How does a small protein grip a surface that is both greasy and charged? This site on protein E6 from Dyoomikronpapillomavirus 1 sets leucine, valine and aromatic side chains among arginines and lysines. A binder has to shield the first group from water without leaving the second short of polar partners.

The target sequence: MDFPTSIEGLCSELGIVAWHLQLNCIFCTCHLDIGDLCAFMHNGLKLKWIKSFPYAACHRCTLLQARVLAWRHQTRAAYAVTVEEDCGQPLGNIQIRCVVCTAILRPEDKLRHREHHRRFILAAGYWRGRCGHCWNTAL

The starting design, a 65-residue minibinder: MSLSEALKLFKKLLDSGSSSSDTAFVLEIIMDIIEKDPDISKEERKAVEKIFERPEDPFFDFIEQ

Co-folded model of the target and the binder:
Amino acid sequence: MDFPTSIEGLCSELGIVAWHLQLNCIFCTCHLDIGDLCAFMHNGLKLKWIKSFPYAACHRCTLLQARVLAWRHQTRAAYAVTVEEDCGQPLGNIQIRCVVCTAILRPEDKLRHREHHRRFILAAGYWRGRCGHCWNTAL
Amino acid sequence: MSLSEALKLFKKLLDSGSSSSDTAFVLEIIMDIIEKDPDISKEERKAVEKIFERPEDPFFDFIEQ
């Protein structure tokens, strides 16, 4: 029995559209509204299945948990060249999430770090950066 | 509200089985305090980390490690 890890996959399996999907946030227990569902999908987050029941994270809790992760697990910062050396791959091939909102960085977001000499942050074993929306967000 | 007061409230909410929405709100207050205070002590940091005692954090499951 396969459990889809995306909202898109779950909707396809159930034969429904996203705004009919009833998901609860695992952190605050609130129902995800359409904005929460859209943010979850946009950020490429994966559903958590507990005893054959799917849970997600609302946008507020996603942002809050990203702050907790950075505070608990941030260990170092490094420029793109060091990130590439550490991962053994060119920057374009490394999946990097935004430290603020968890969005997966686009190629232009990664390039912006290089062009502005802005460091990436190592947290919990993965390099994080800033998406365009969060580029100037204080943290 | 002081960090000590916020941590006490957070633990009280967890122990009482209160709404997870209230628990999330108090956690947000805690994060606001510790992010804005450059002088938190080693003891204060340890106290905050203790509220995350659970070995697994479900957040990693959402972001794929």

All structures and binding effects here come from computation, and none is measured. Each variant is built on the parent, meaning the best design so far, and compared with it. Substitutions are always in the binder.

Is the I34F variant a predicted improvement over the parent?

Result: No, it is a large step backward. In the parent, I34 on the binder's second helix rests against target W71. With phenylalanine there, the complex can no longer be modelled reliably. Two aromatic rings can pair well, but this spot may lack room for the larger, flatter side chain.

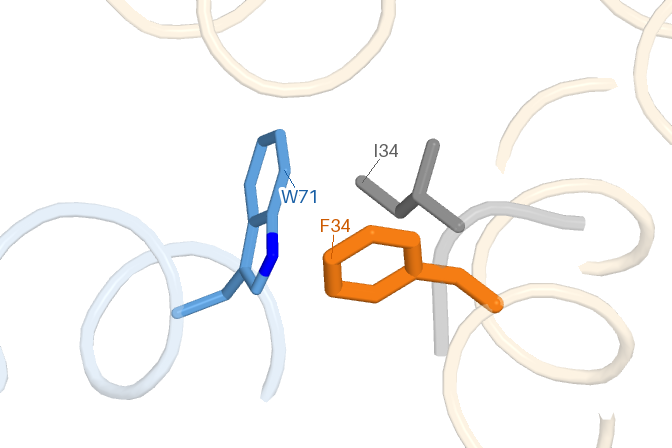
I34F beside target W71, with the old side chain in gray, the new one in orange and target residues in blue. Dashes in these pictures mark polar contacts in a single prediction; the text goes by what most predictions agree on, which may be fewer bonds.

Up, down or flat: where does predicted binding go after E28F?

Result: Down, by a lot. E28, on the same helix, forms a salt bridge with target R60 and lies against target L64. Phenylalanine might suit the leucine, but it cannot balance the arginine's charge, which may be why no convincing binding arrangement emerges.

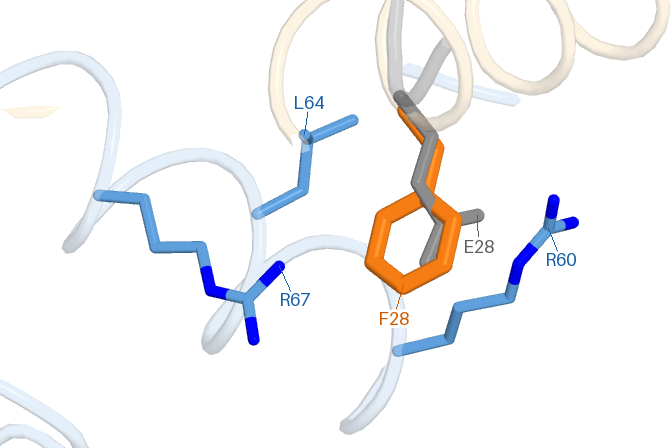
E28F with target R60, L64 and R67.

Is there any predicted binding penalty from E56D?

Result: None, and no bonus either. Neither acid at this third-helix position keeps a steady hold on the target. Contacts shift near the binder's C-terminus, where E64 gains a salt bridge with target R128, but to no net effect. The starting design remains the parent.

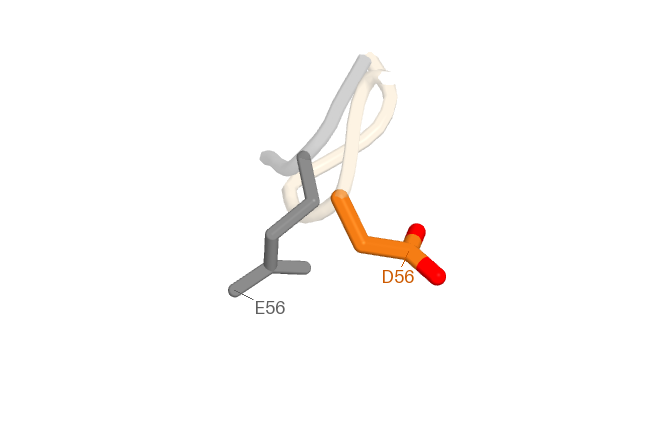
E56D, with no target residue near enough to draw.

Does E35R improve predicted binding?

Result: No, it makes it much worse. E35 on the second helix pairs with target R67. The substitution replaces that attraction with two positive charges facing each other, a likely reason the variant has no dependable docked structure.

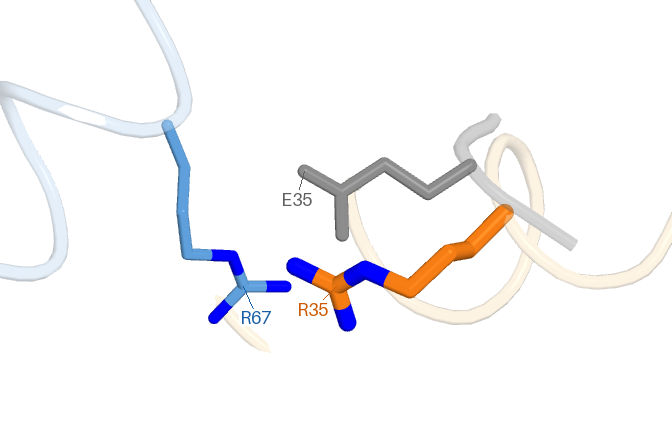
E35R overlaid on the parent's pose, with target R67.

How does predicted affinity change with R45V?

Result: It holds steady. R45 on the third helix leans on target W71 and hydrogen-bonds to its backbone. Valine gives up the hydrogen bond but still touches the tryptophan, suggesting that a little nonpolar contact is enough here. The parent keeps its arginine.

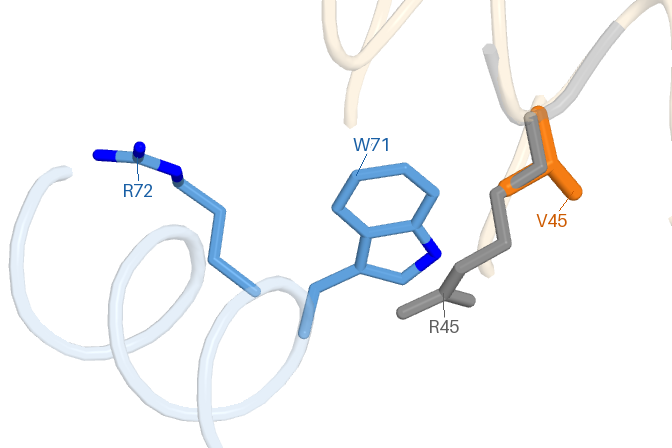
R45V with target W71 and R72.

Does F59L tend to improve or spoil predicted binding?

Result: It seems to do neither. The ring of F59, on the third helix, nestles among target F27, T62, Q65, A66, L69 and T102. The smaller leucine reaches only Q65 and A66. The contacts do not explain why this loss costs so little, and the substitution is not kept.

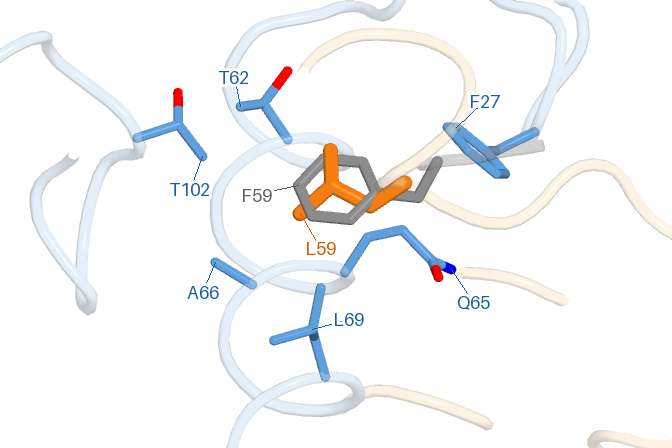
F59L among target F27, T62, Q65, A66, L69 and T102.

Is the F62V variant expected to bind better than the parent?

Result: Yes, it is an improvement. Near the end of the third helix, F62 touches target I26, F27, F40, K48, Y55, A56 and A57. Valine trades all of these for target L45 while keeping the backbone hydrogen bond to target K46, and binder P58 gains contact with target I26.

A side chain with many neighbors does not necessarily fit well. The compact valine may let this end of the helix settle more comfortably. F62V is carried forward.

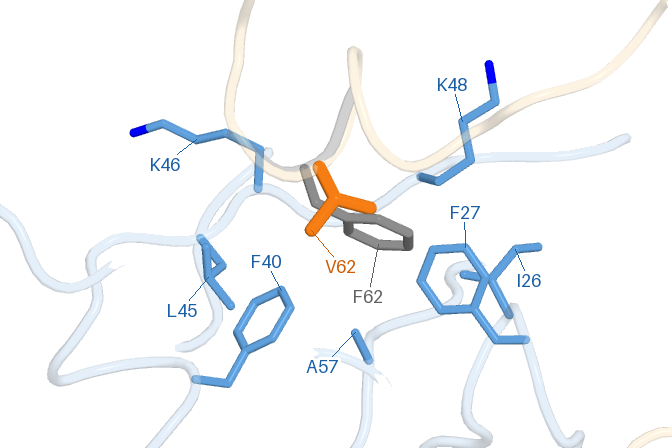
F62V with target I26, F27, F40, L45, K46, K48 and A57.

After E49D, is modelled binding up, down or flat?

Result: Flat. E49 on the third helix lies against target W71, whereas the shorter aspartate forms a salt bridge with target R72. Binder I40 also picks up contact with W71. The gains and the loss may simply cancel, and the parent is unchanged.

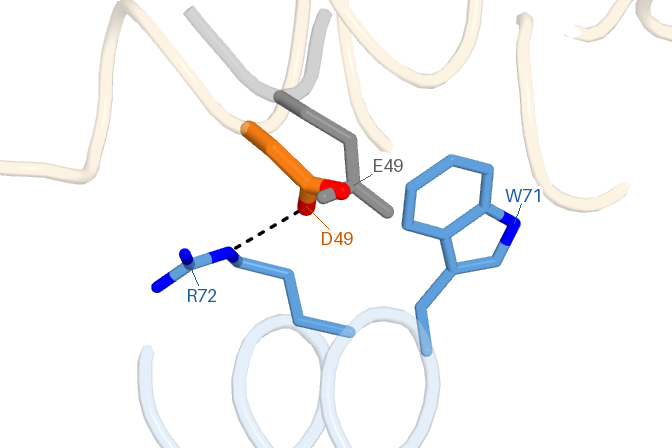
E49D with target W71 and R72.

Do S20W, R45W and P58L together carry a predicted binding penalty?

Result: Yes, a heavy one. In the parent, S20 on the second helix touches target C28 and T29, R45 touches target W71, and P58 touches target I26 and F27. The variant cannot be placed on the target with confidence. Added bulk may crowd these snug spots, but no single substitution can be blamed.

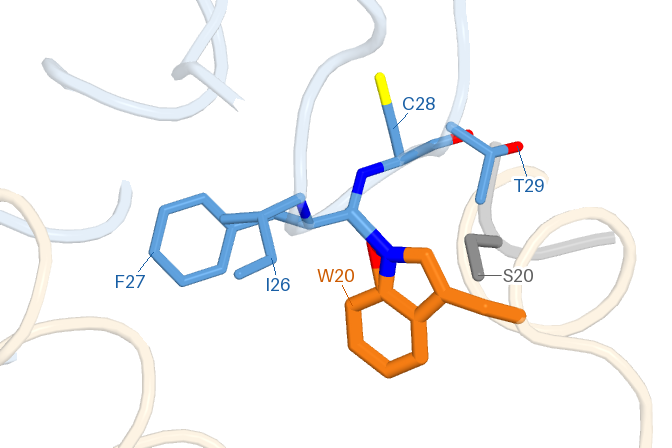
S20W with target I26, F27, C28 and T29.

Does combining R45N, F60Y and Q65M improve computed binding?

Result: No, it makes it far worse, and the modelled complex becomes uncertain. In the parent, R45 rests on target W71 and F60 on target L69, H73 and A124. The binder's terminal Q65 touches target Y126 and hydrogen-bonds to target R128.

Tyrosine brings a hydroxyl into a largely nonpolar patch, methionine is a poor hydrogen-bond partner, and asparagine offers little greasy surface. Any of these could contribute.

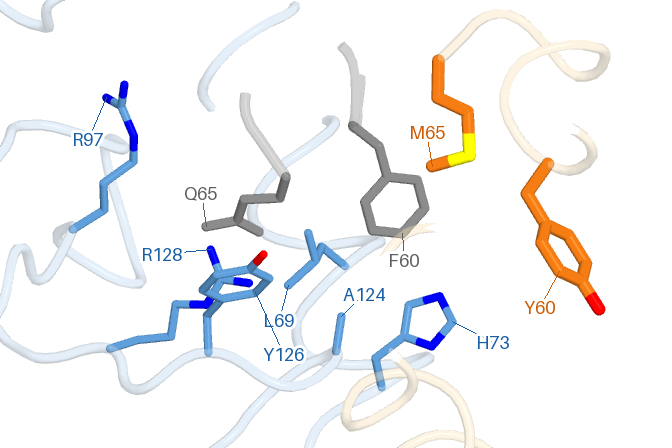
Q65M and F60Y overlaid on the parent's pose, with target L69, H73, R97, A124, Y126 and R128.

What happens to predicted affinity with S20A?

Result: It stays about level. Alanine keeps serine's contact with target C28 and lets go of target T29. The serine hydroxyl therefore seems dispensable, though removing it gains nothing, and S20 stays.

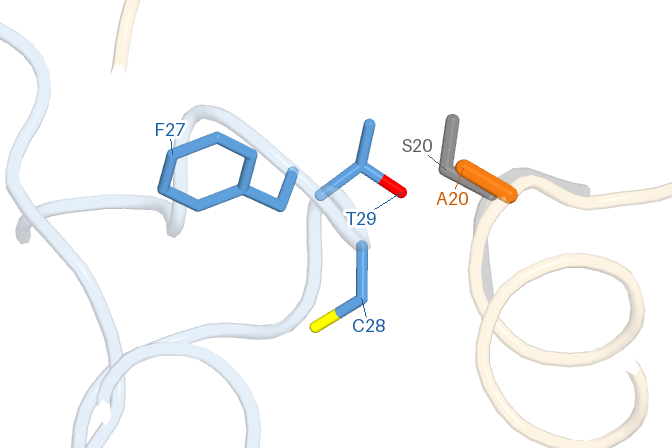
S20A with target F27, C28 and T29.

Would S20Y be expected to help or spoil binding?

Result: It is expected to spoil it badly. Tyrosine touches target C28 and T29 just as serine does, so the trouble shows elsewhere along the helix. Binder S21 loses its backbone hydrogen bond to target C28, binder L27 leaves target V68, and binder M31 leaves target L64.

Since alanine is tolerated, size is the likely problem, with the ring perhaps wedging the helix away. The same could apply to the earlier tryptophan.

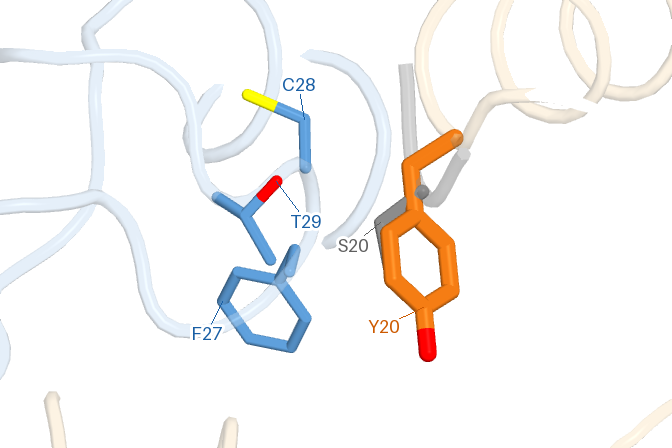
S20Y with target F27, C28 and T29.

Is the P55G variant an advance on the parent in predicted binding?

Result: Yes, it is a step forward. Neither residue at this third-helix position contacts the target steadily, so contacts do not explain the gain. Proline restricts the backbone while glycine frees it, which might help the following residues seat themselves. P55G joins F62V in the parent.

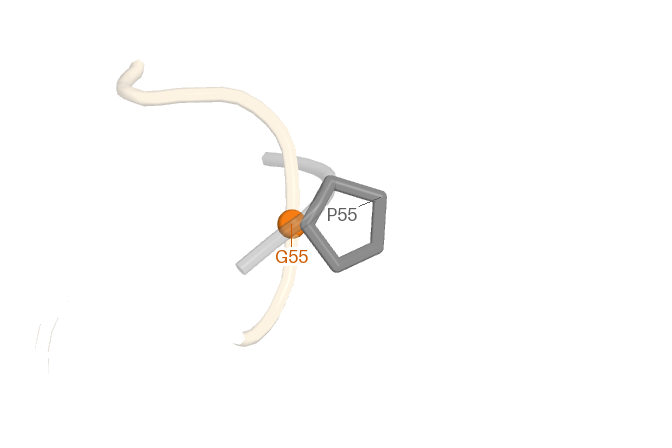
P55G, with no target residue close enough to show.

On this new parent, does F59L send predicted binding up, down or nowhere?

Result: Sharply down. Leucine holds on to target Q65, A66 and L69 but loses target F27 and T102. Nearby, binder P58 loses target I26, binder V62 moves from target L45 to F27, and the salt bridge from binder E64 to target K46 breaks.

The same substitution is neutral in the starting design. Perhaps, with F62 reduced to valine and the backbone loosened at position 55, this segment depends more on the ring of F59, which is retained.

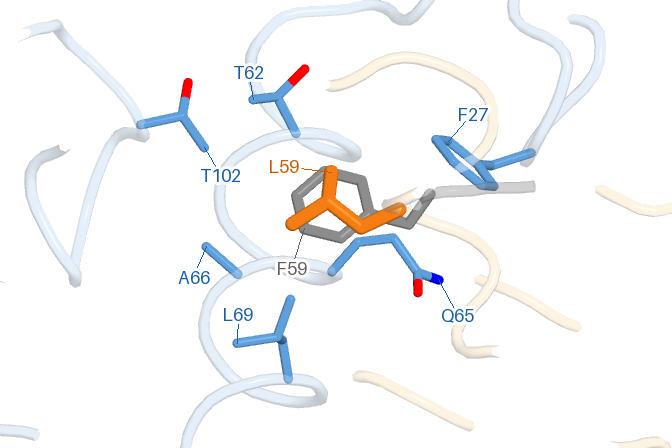
F59L with target F27, T62, Q65, A66, L69 and T102.

Does S21K cost anything in predicted binding?

Result: No, and it adds nothing either. S21 on the second helix makes a backbone-to-backbone hydrogen bond with target C28. In the variant that bond is absent, and lysine's long side chain lies against target C30. The exchange appears even, so the parent stands.

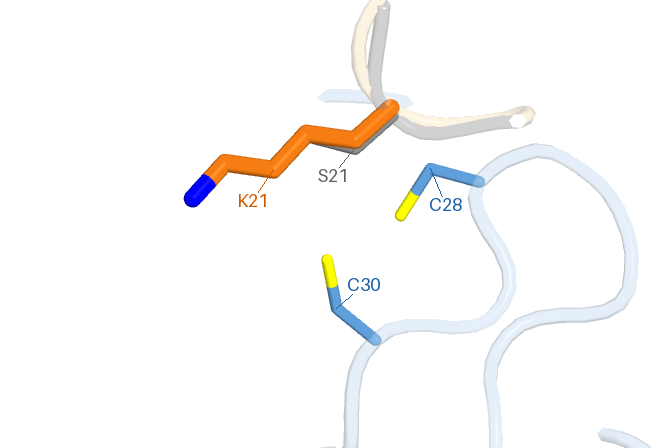
S21K with target C28 and C30.

Do S21K, L27T and E64G together improve predicted binding?

Result: Yes, they do. This time K21 both touches target C30 and keeps the backbone bond to target C28. On the same helix, the smaller T27 retains target L64 but gives up V68. In the tail, G64 forfeits the salt bridge with target K46 and hardly brushes it.

Elsewhere, binder A24 gains target C28, E49 gains target R72 and F52 gains target W71, while F60 loses target H73. The smaller side chains may allow the helices to reseat. S21K alone is neutral and the other two are not tested separately, so the credit belongs to the set, and all three are kept.

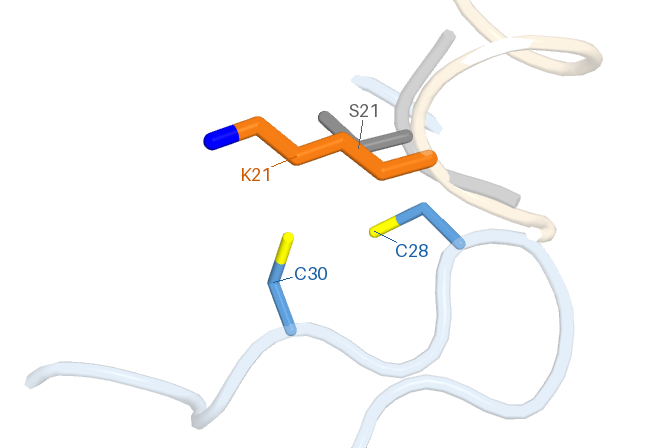
S21K, as part of the combined variant, with target C28 and C30.

The best design overall carries S21K, L27T, P55G, F62V and E64G. It has a confidently modelled interface and is predicted to bind far better than the starting design.

Its sequence: MSLSEALKLFKKLLDSGSSSKDTAFVTEIIMDIIEKDPDISKEERKAVEKIFERGEDPFFDVIGQ

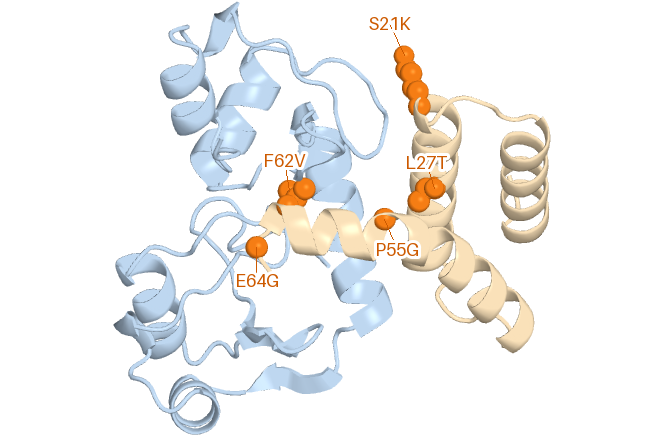
The final complex, with the target in pale blue, the binder in pale orange and the side chains that differ from the start as orange spheres.

What, then, does this target want? The predictions favor nonpolar cover for its L64, V68 and W71, supplied by binder M31, I34, V48 and F52, with isoleucine preferred to phenylalanine at 34. They favor acids beside that patch, with binder E28 facing target R60 and binder D32 and E35 facing target R67. Binder E49 and E56 also pair with target R72, and D61 with target K48, although aspartate does about as well at 49 and 56 where it is tried.

Toward the binder's C-terminus, the models favor an aromatic F59 against target F27, A66, L69 and T102, with F60 alongside. A compact valine suits position 62, whose backbone bonds to target K46, and glycine is preferred to proline at 55. Position 20 is best kept small, as serine or alanine, while position 45 accepts arginine or valine.

The predictions argue against a bulky ring at 20, 28 or 34, a positive charge at 35, and shrinking F59 once V62 and G55 are in place. A substitution that looks harmless in one parent needs checking again in the next.